A binder for this site on a bacterial serine/threonine protein kinase has to cover exposed aromatic and aliphatic side chains while accommodating the charged and polar groups that lie among them. The surface is mostly helical, and the designs below are a ranked series of variants of a 75-residue minibinder directed at it. Every structure and every effect on binding comes from computation, not measurement.

Target sequence: MAATPDIQVCPGCGSRLQAVDGPTHAYMTSSPACWAAFNVVIAREFGDPGLMDIHGLTVDAWAVQHPGDGSRRAIQSVGLHLARLWVQLDQGSSGRAANRAMLGFAERKADLPEMPPRQVYAVTVADVVDASDPEAHRTAVMIWARAVWADWADQHEFIQRWAMAGSK

Starting binder: METKEEFVDKAKKYGKDHPFIIDYLALEFAGDHQTEEQLKVLISAVNEALVAFPNNFSLLILRKAAIKALKILQQ

In silico complex, binder last:
Amino acid sequence: MAATPDIQVCPGCGSRLQAVDGPTHAYMTSSPACWAAFNVVIAREFGDPGLMDIHGLTVDAWAVQHPGDGSRRAIQSVGLHLARLWVQLDQGSSGRAANRAMLGFAERKADLPEMPPRQVYAVTVADVVDASDPEAHRTAVMIWARAVWADWADQHEFIQRWAMAGSK
Amino acid sequence: METKEEFVDKAKKYGKDHPFIIDYLALEFAGDHQTEEQLKVLISAVNEALVAFPNNFSLLILRKAAIKALKILQQ
Repeated sequence: MAATPDIQVCPGCGSRLQAVDGPTHAYMTSSPACWAAFNVVIAREFGDPGLMDIHGLTVDAWAVQHPGDGSRRAIQSVGLHLARLWVQLDQGSSGRAANRAMLGFAERKADLPEMPPRQVYAVTVADVVDASDPEAHRTAVMIWARAVWADWADQHEFIQRWAMAGSK
Repeated sequence: METKEEFVDKAKKYGKDHPFIIDYLALEFAGDHQTEEQLKVLISAVNEALVAFPNNFSLLILRKAAIKALKILQQ
């Protein structure tokens, strides 16, 4: 048997990363390697003011792919994160504008339906973690976020209508 | 600029029912707190929010990043 690094497959998003020992999130299902990769990406963003405007995309992509423990709160969170993902990708909202929209969405979340996660994701945090140059990181996050939005194409019209209904 | 108290109050208001709202409250606060003195305020605020939400991953990650950023500025 060849001496190759062990690969962990993330039970949440399916990412394939070299195995590590370490923690995972308390209630979101992921592999330790996937969680560690997300930590690298987030730390990079919080350490560079030039990357803070895309941080919402990183979080929304992660949260949609790791919905948590199946509680009502976790289920509704998928819909909230899809709505914020859309306003960022379609309308160019970032930073404060996207955060303001999310607070408005949270005030209305009671009417969001269950949105079970997809089983297979083409793009995950594994496709971002090694892109350490700031411009490469930004490009990789954008590709990830757009792929996540595309994975939910059957919900686009509903999410868009729901998000717009509260904006007036 | 939002104060530590305003941030902690909003995190407590929304965070029990919406743990990911803490993430964007933290993002906005971190964006306004990038100088050495502001990072000390940020770390203090994040520590106080972590008392209420000890397993919130955004706060844990932000604390680690903020401590690293502060050390770099103090060199």

The binder meets the target mainly through helices 2 and 4. Each design is made from, and compared with, the best one so far, called the reference. Initially this is the starting binder.

The first design carries I61→F and L62→V in helix 4, where I61 lies against target F38, I42 and F46, and L62 against F46. The pair is predicted to be tolerated, without gain, and is not kept. F61 meets target A43 and F46, while V62 has no lasting contact, so the larger ring may offset what the shorter side chain gives up.

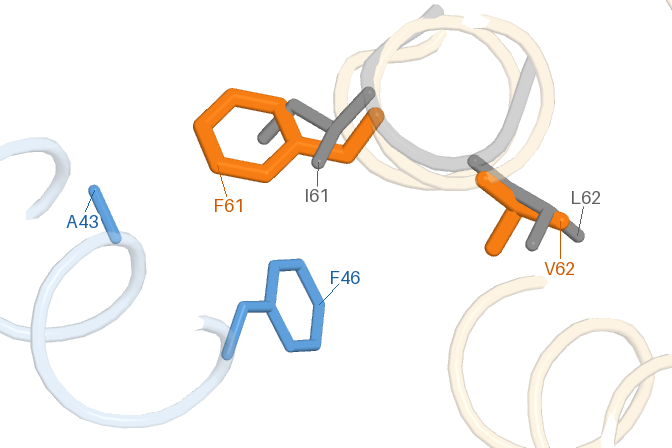
I61→F and L62→V near target A43 and F46, with the old binder overlaid on the new pose; old side chains are gray, new ones orange and target residues blue. Dashes in these pictures mark polar contacts in a single prediction; a bond that most other predictions lack is treated as absent in the text.

F20→M and A30→W both fall in helix 2. F20 rests on target M28, A63 and H81, and A30 only grazes target M52. The design comes out level in the prediction, and the reference stands. M20 touches target M28, F38 and V59, and W30 covers target F46 and M52. Binder Y24 loses its backbone hydrogen bond to target N99 and its contact with M102, which may cancel the added packing.

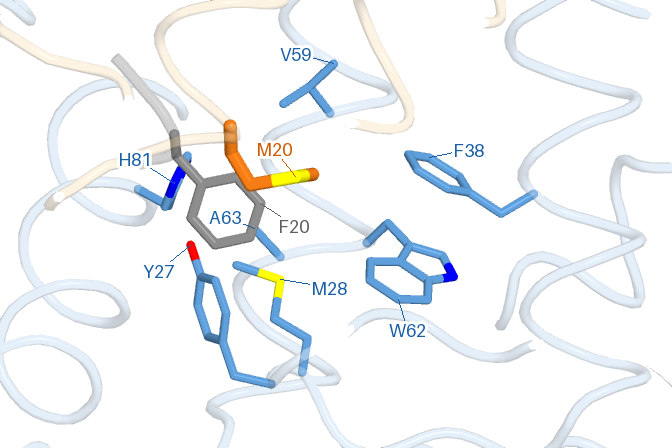
F20→M among target M28, F38, V59, A63 and H81.

Q34→V changes a loop residue that brushes target P49, and K64→N changes a helix 4 residue with no regular partner on the target. Together they are predicted to be damaging and are dropped. The variant cannot be placed reliably on the target, and the sparse original contacts do not explain why.

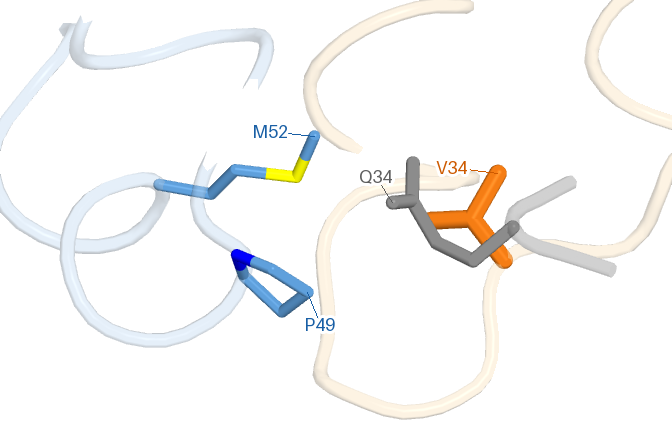
Q34→V beside target P49 and M52, with the variant overlaid on the reference pose.

The next design combines D17→A, I21→R and I61→L. D17, in helix 1, skims target R73 and K109, I21 sits on target A106, and I61 lies against target F38, I42 and F46. It comes out far behind in the prediction, with no dependable bound arrangement. Putting a long, charged arginine at a nonpolar contact is a plausible cause, but the substitutions are not tested separately.

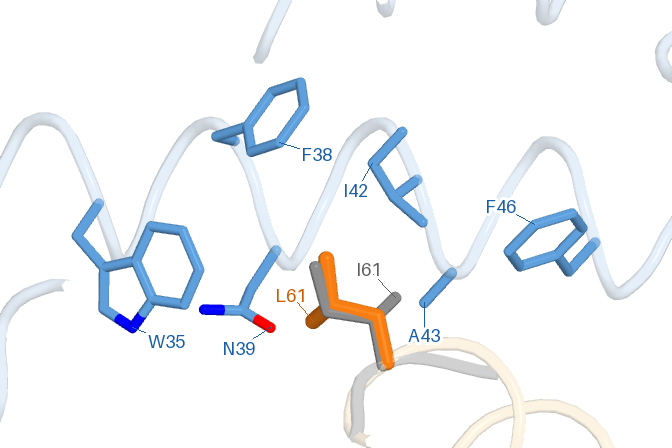
I61→L near target F38, I42 and F46, with the variant superposed on the reference pose.

F20→M is now paired with F57→N in helix 4. F20 contacts target M28, A63 and H81, while the F57 ring lies among target H25, M28, W35 and F38. The combination is predicted to be strongly advantageous and becomes the reference. M20 rests on target M28 and V59, and N57 stays against target W35 while hydrogen bonding to N39. A small amide may suit this spot by satisfying a polar neighbor, which phenylalanine cannot do. The earlier neutral design containing M20 points toward position 57, though neither design isolates a substitution.

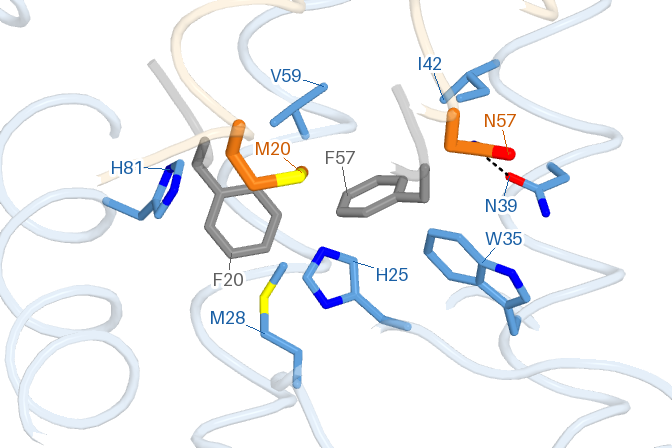
F20→M and F57→N with target H25, M28, W35, N39, V59 and H81.

Y24→E and A30→V again concern helix 2. Y24 lies against target R84 and M102 and has a backbone hydrogen bond to N99, while A30 just reaches target M52. The pair is predicted to be severely damaging and is discarded. E24 forms a salt bridge with target R84 but sits close to the like charge of D60 and loses M102. V30 gains target F46, which binder L27 and S58 no longer touch. Repulsion and the missing ring probably outweigh the salt bridge, although the valine may contribute.

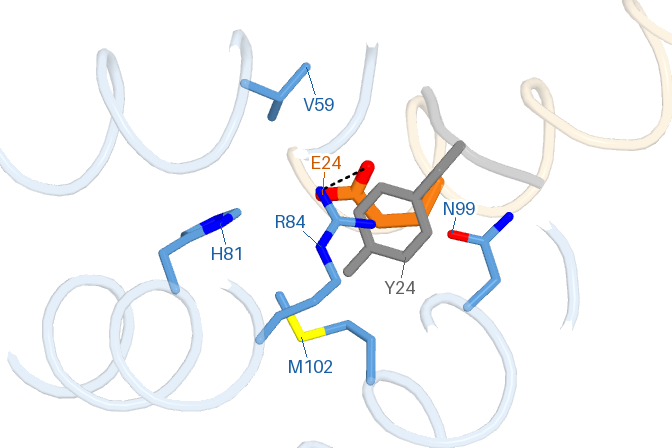
Y24→E among target V59, H81, R84, N99 and M102.

Another design brings together K16→I, S58→T and A65→L. K16, in helix 1, makes glancing contact with target R73, and S58 and A65, in helix 4, both touch target F46. It comes out far behind in the prediction and yields no trustworthy model of the complex. Extra bulk around target F46 could be responsible, but there are no new contacts to check that against.

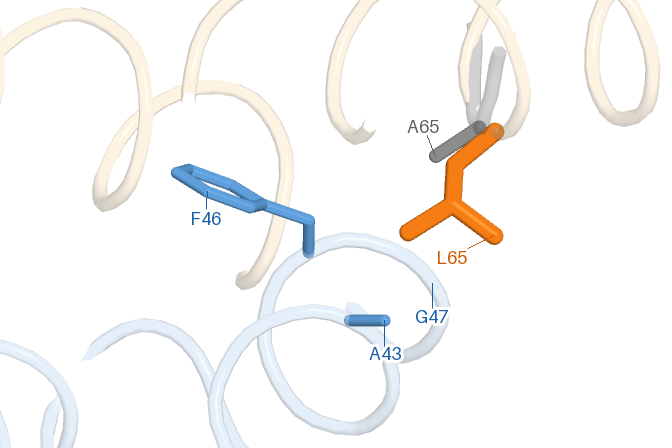
A65→L near target A43, F46 and G47, with the variant placed on the reference pose.

E28→D and N57→Y alter polar contacts in helices 2 and 4. E28 forms a salt bridge with target R96 and a hydrogen bond with N99, while N57 touches target W35 and bonds to N39. The substitutions are predicted to be strongly damaging, so the reference holds. The shorter D28 scarcely reaches target G95, R96 and N99, and Y57 keeps target W35 but loses the bond to N39. Binder S58 also leaves target F46. Loosening both helices at once may account for the size of the loss.

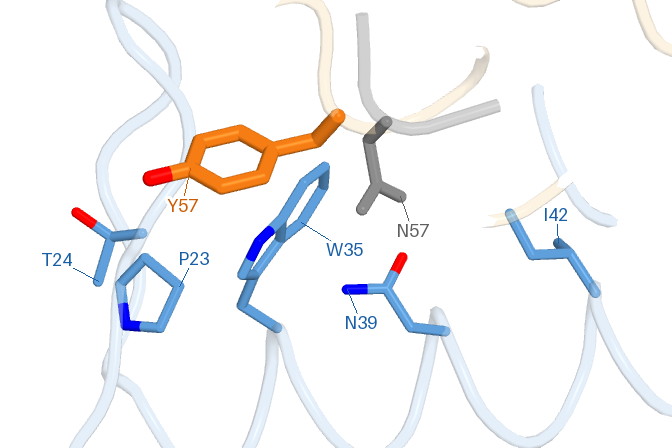
N57→Y beside target W35, N39 and I42.

M20→E, D23→S and E28→D redistribute charge along helix 2. M20 lies on target M28 and V59, D23 touches and hydrogen bonds to target H55, and E28 engages target R96 and N99. This design comes out ahead in the prediction, and all three substitutions are carried forward. E20 retains the methionine's contacts and adds hydrogen bonds to target H25 and Y27. S23 keeps the bond to target H55, and here D28 does reach target R96 and N99, hydrogen bonding to both. The added polar contacts may help, but the gain belongs to the set as a whole.

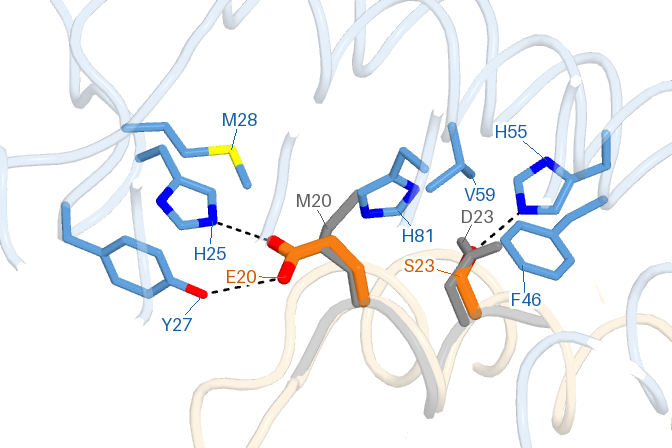
M20→E and D23→S with target H25, Y27, M28, H55 and V59.

H18→D is combined with G31→A. In the current reference, loop residue H18 rests on target S77 and L80 and hydrogen bonds to H81, while G31, in helix 2, lies at the edge of target M52 and R96. The pair is predicted to be tolerated but no better, and is not adopted. D18 trades the histidine's contacts for a salt bridge with target K109, apparently an even exchange, and A31 remains marginal.

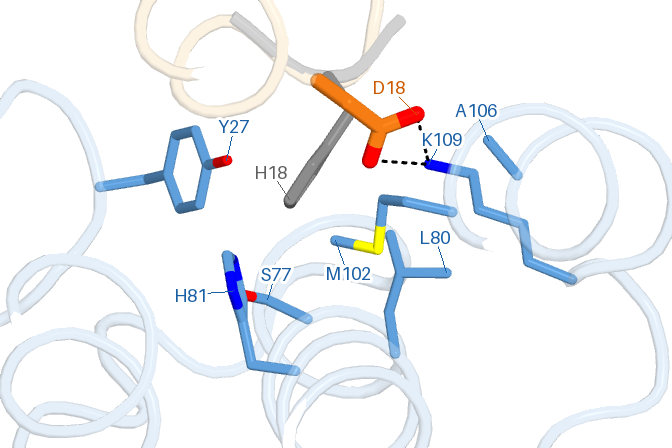
H18→D near target S77, L80, H81 and K109.

L27→A shortens a helix 2 side chain that contacts target F46, M52 and H55, and G31→E adds one where glycine hardly meets target M52 and R96. The design is predicted to be advantageous and takes over as the reference. A27 retains only target H55, while E31 lies along target M52 and forms a salt bridge with R96. Binder I61 also regains contact with target F46. The new charge pair probably helps, and the smaller residue may let helix 4 settle, but their shares cannot be separated.

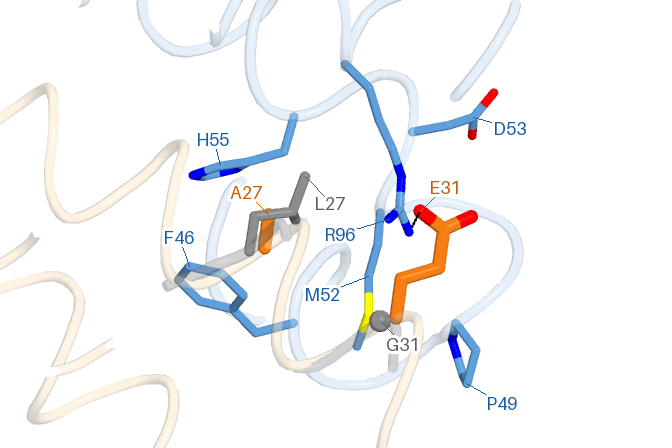
L27→A and G31→E with target F46, M52, H55 and R96.

H18→Y and N57→Y introduce two tyrosines. H18 now sits against target A106 and K109, and N57 still touches target W35 and bonds to N39. The result is level in the prediction, leaving the reference unchanged. Y18 spreads across target R73, S77, L80 and K109, and Y57 across target W35, F38 and I42. Broader packing may compensate for the lost hydrogen bond, so asparagine is not indispensable at binder position 57.

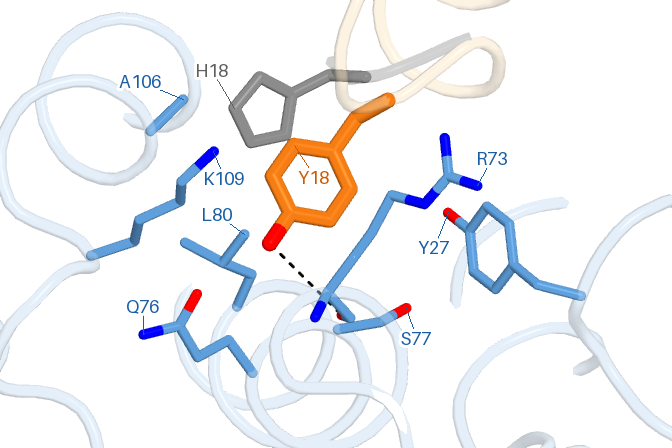
H18→Y among target R73, S77, L80, A106 and K109.

D28→E lengthens the acid that pairs with target R96 and bonds to N99, while A65→K replaces an alanine resting on target F46. These substitutions are predicted to be tolerated, with no net change, and are not retained. E28 still contacts target R96 and N99 but moves its salt bridge to R100. K65 extends over target A43, F46 and G47. With binder E31 and D32 nearby, either acid seems adequate at position 28.

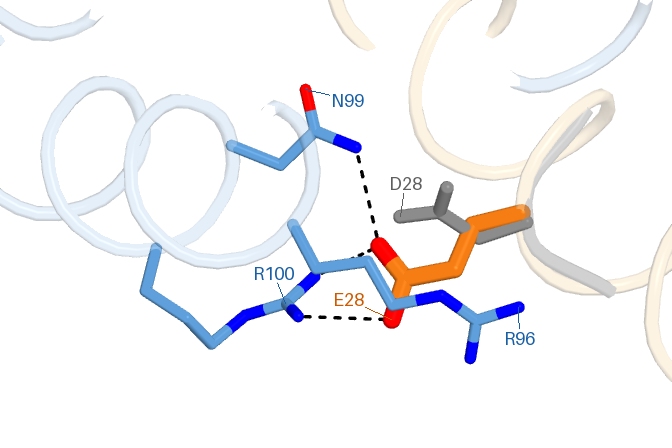
D28→E facing target R96, N99 and R100.

E20→F, S23→D and D28→E restore three starting residues. E20 hydrogen bonds to target Y27 and touches M28, V59 and H81, S23 bonds to target H55, and D28 engages target R96 and N99. The design comes out even in the prediction, and the reference stays. F20 nestles among target M28, V59, W62, A63 and H81, D23 touches target V59, and E28 bridges to target R96 and R100. Aromatic packing can apparently stand in for the hydrogen bond at position 20, which argues against a strict need for glutamate.

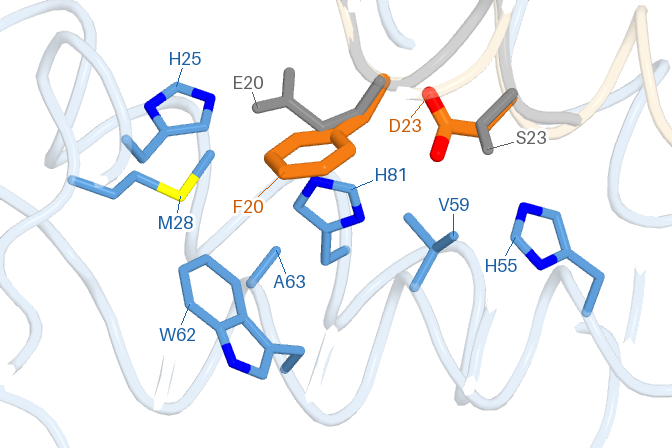
E20→F and S23→D with target M28, H55, V59, W62, A63 and H81.

A27→F, D28→E and L62→I change residues that touch, respectively, target H55, target R96 and N99, and target F46. The design comes out behind in the prediction and is set aside. F27 reaches target E45, F46, M52 and H55, E28 pairs with target R96 and R100, and I62 keeps target F46. However, binder A30 and Q34 lose target M52 and P49, and binder K10 approaches the like charge of target R100. Since D28→E appears in neutral designs, the bulky F27 shifting the binder is a likelier cause, although I62 cannot be excluded.

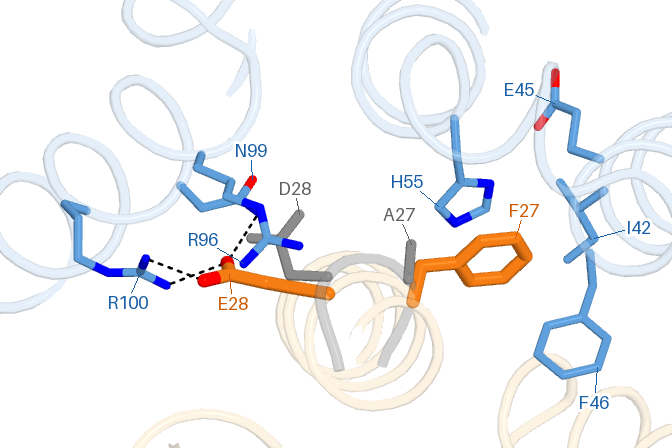
A27→F and D28→E with target E45, F46, H55, R96, N99 and R100.

L25→I alters a helix 2 leucine lying on target L103, and S58→A removes the hydroxyl from a serine against target F46. The pair is predicted to be tolerated without improving on the reference. I25 keeps only a faint contact with target L103, while A58 still meets F46, suggesting that the hydroxyl contributes little.

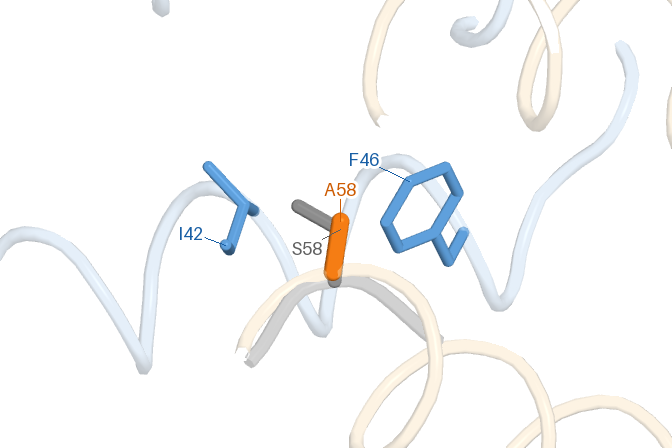
S58→A next to target I42 and F46.

The best design overall is the reference established by L27→A and G31→E. Relative to the start it carries F20→E, D23→S, L27→A, E28→D, G31→E and F57→N, and it comes out far ahead in the prediction, with a confidently modelled interface.

Final binder: METKEEFVDKAKKYGKDHPEIISYLAADFAEDHQTEEQLKVLISAVNEALVAFPNNNSLLILRKAAIKALKILQQ

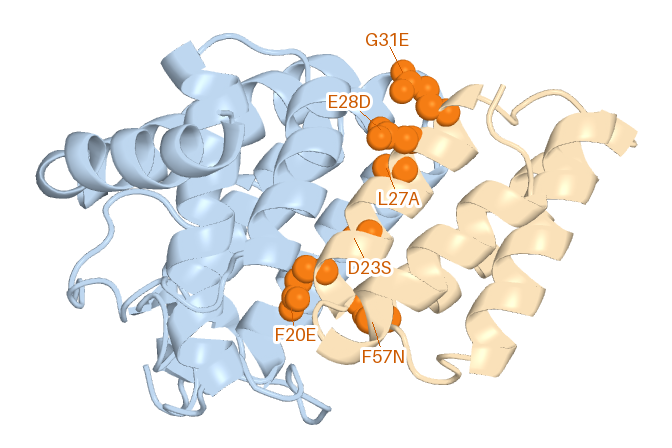
The whole final complex, with the target pale blue, the binder pale orange and side chains that differ from the start as orange spheres.

The predictions favor a binder whose helix 2 combines an aromatic center with an acidic end. Binder Y24 lies among target G56, V59, R84, N99 and M102 and hydrogen bonds to D60 and H81, while acids at binder positions 28, 31 and 32 converge on target R96. Position 20 needs a side chain long enough to cover target M28 and V59, and glutamate or phenylalanine can serve. Small residues at 23 and 27 fit beside target H55. Binder Y14, I21 and L25 cover target L103, with binder K13 and Y14 also engaging target E107.

On helix 4, the predictions favor asparagine at position 57 against target W35 and N39, although tyrosine is tolerated in one setting. A small residue at 58 and nonpolar ones at 61 and 62 surround target F46, joined by alanine or lysine at 65. The changes to avoid are an acid at binder position 24, near target D60, arginine at 21, a large ring at 27, and simultaneous loss of the polar contacts at 28 and 57. Q34→V with K64→N, and K16→I with S58→T and A65→L, are also disfavored. Every design changes several residues, so these preferences are firmer for combinations than for any single position.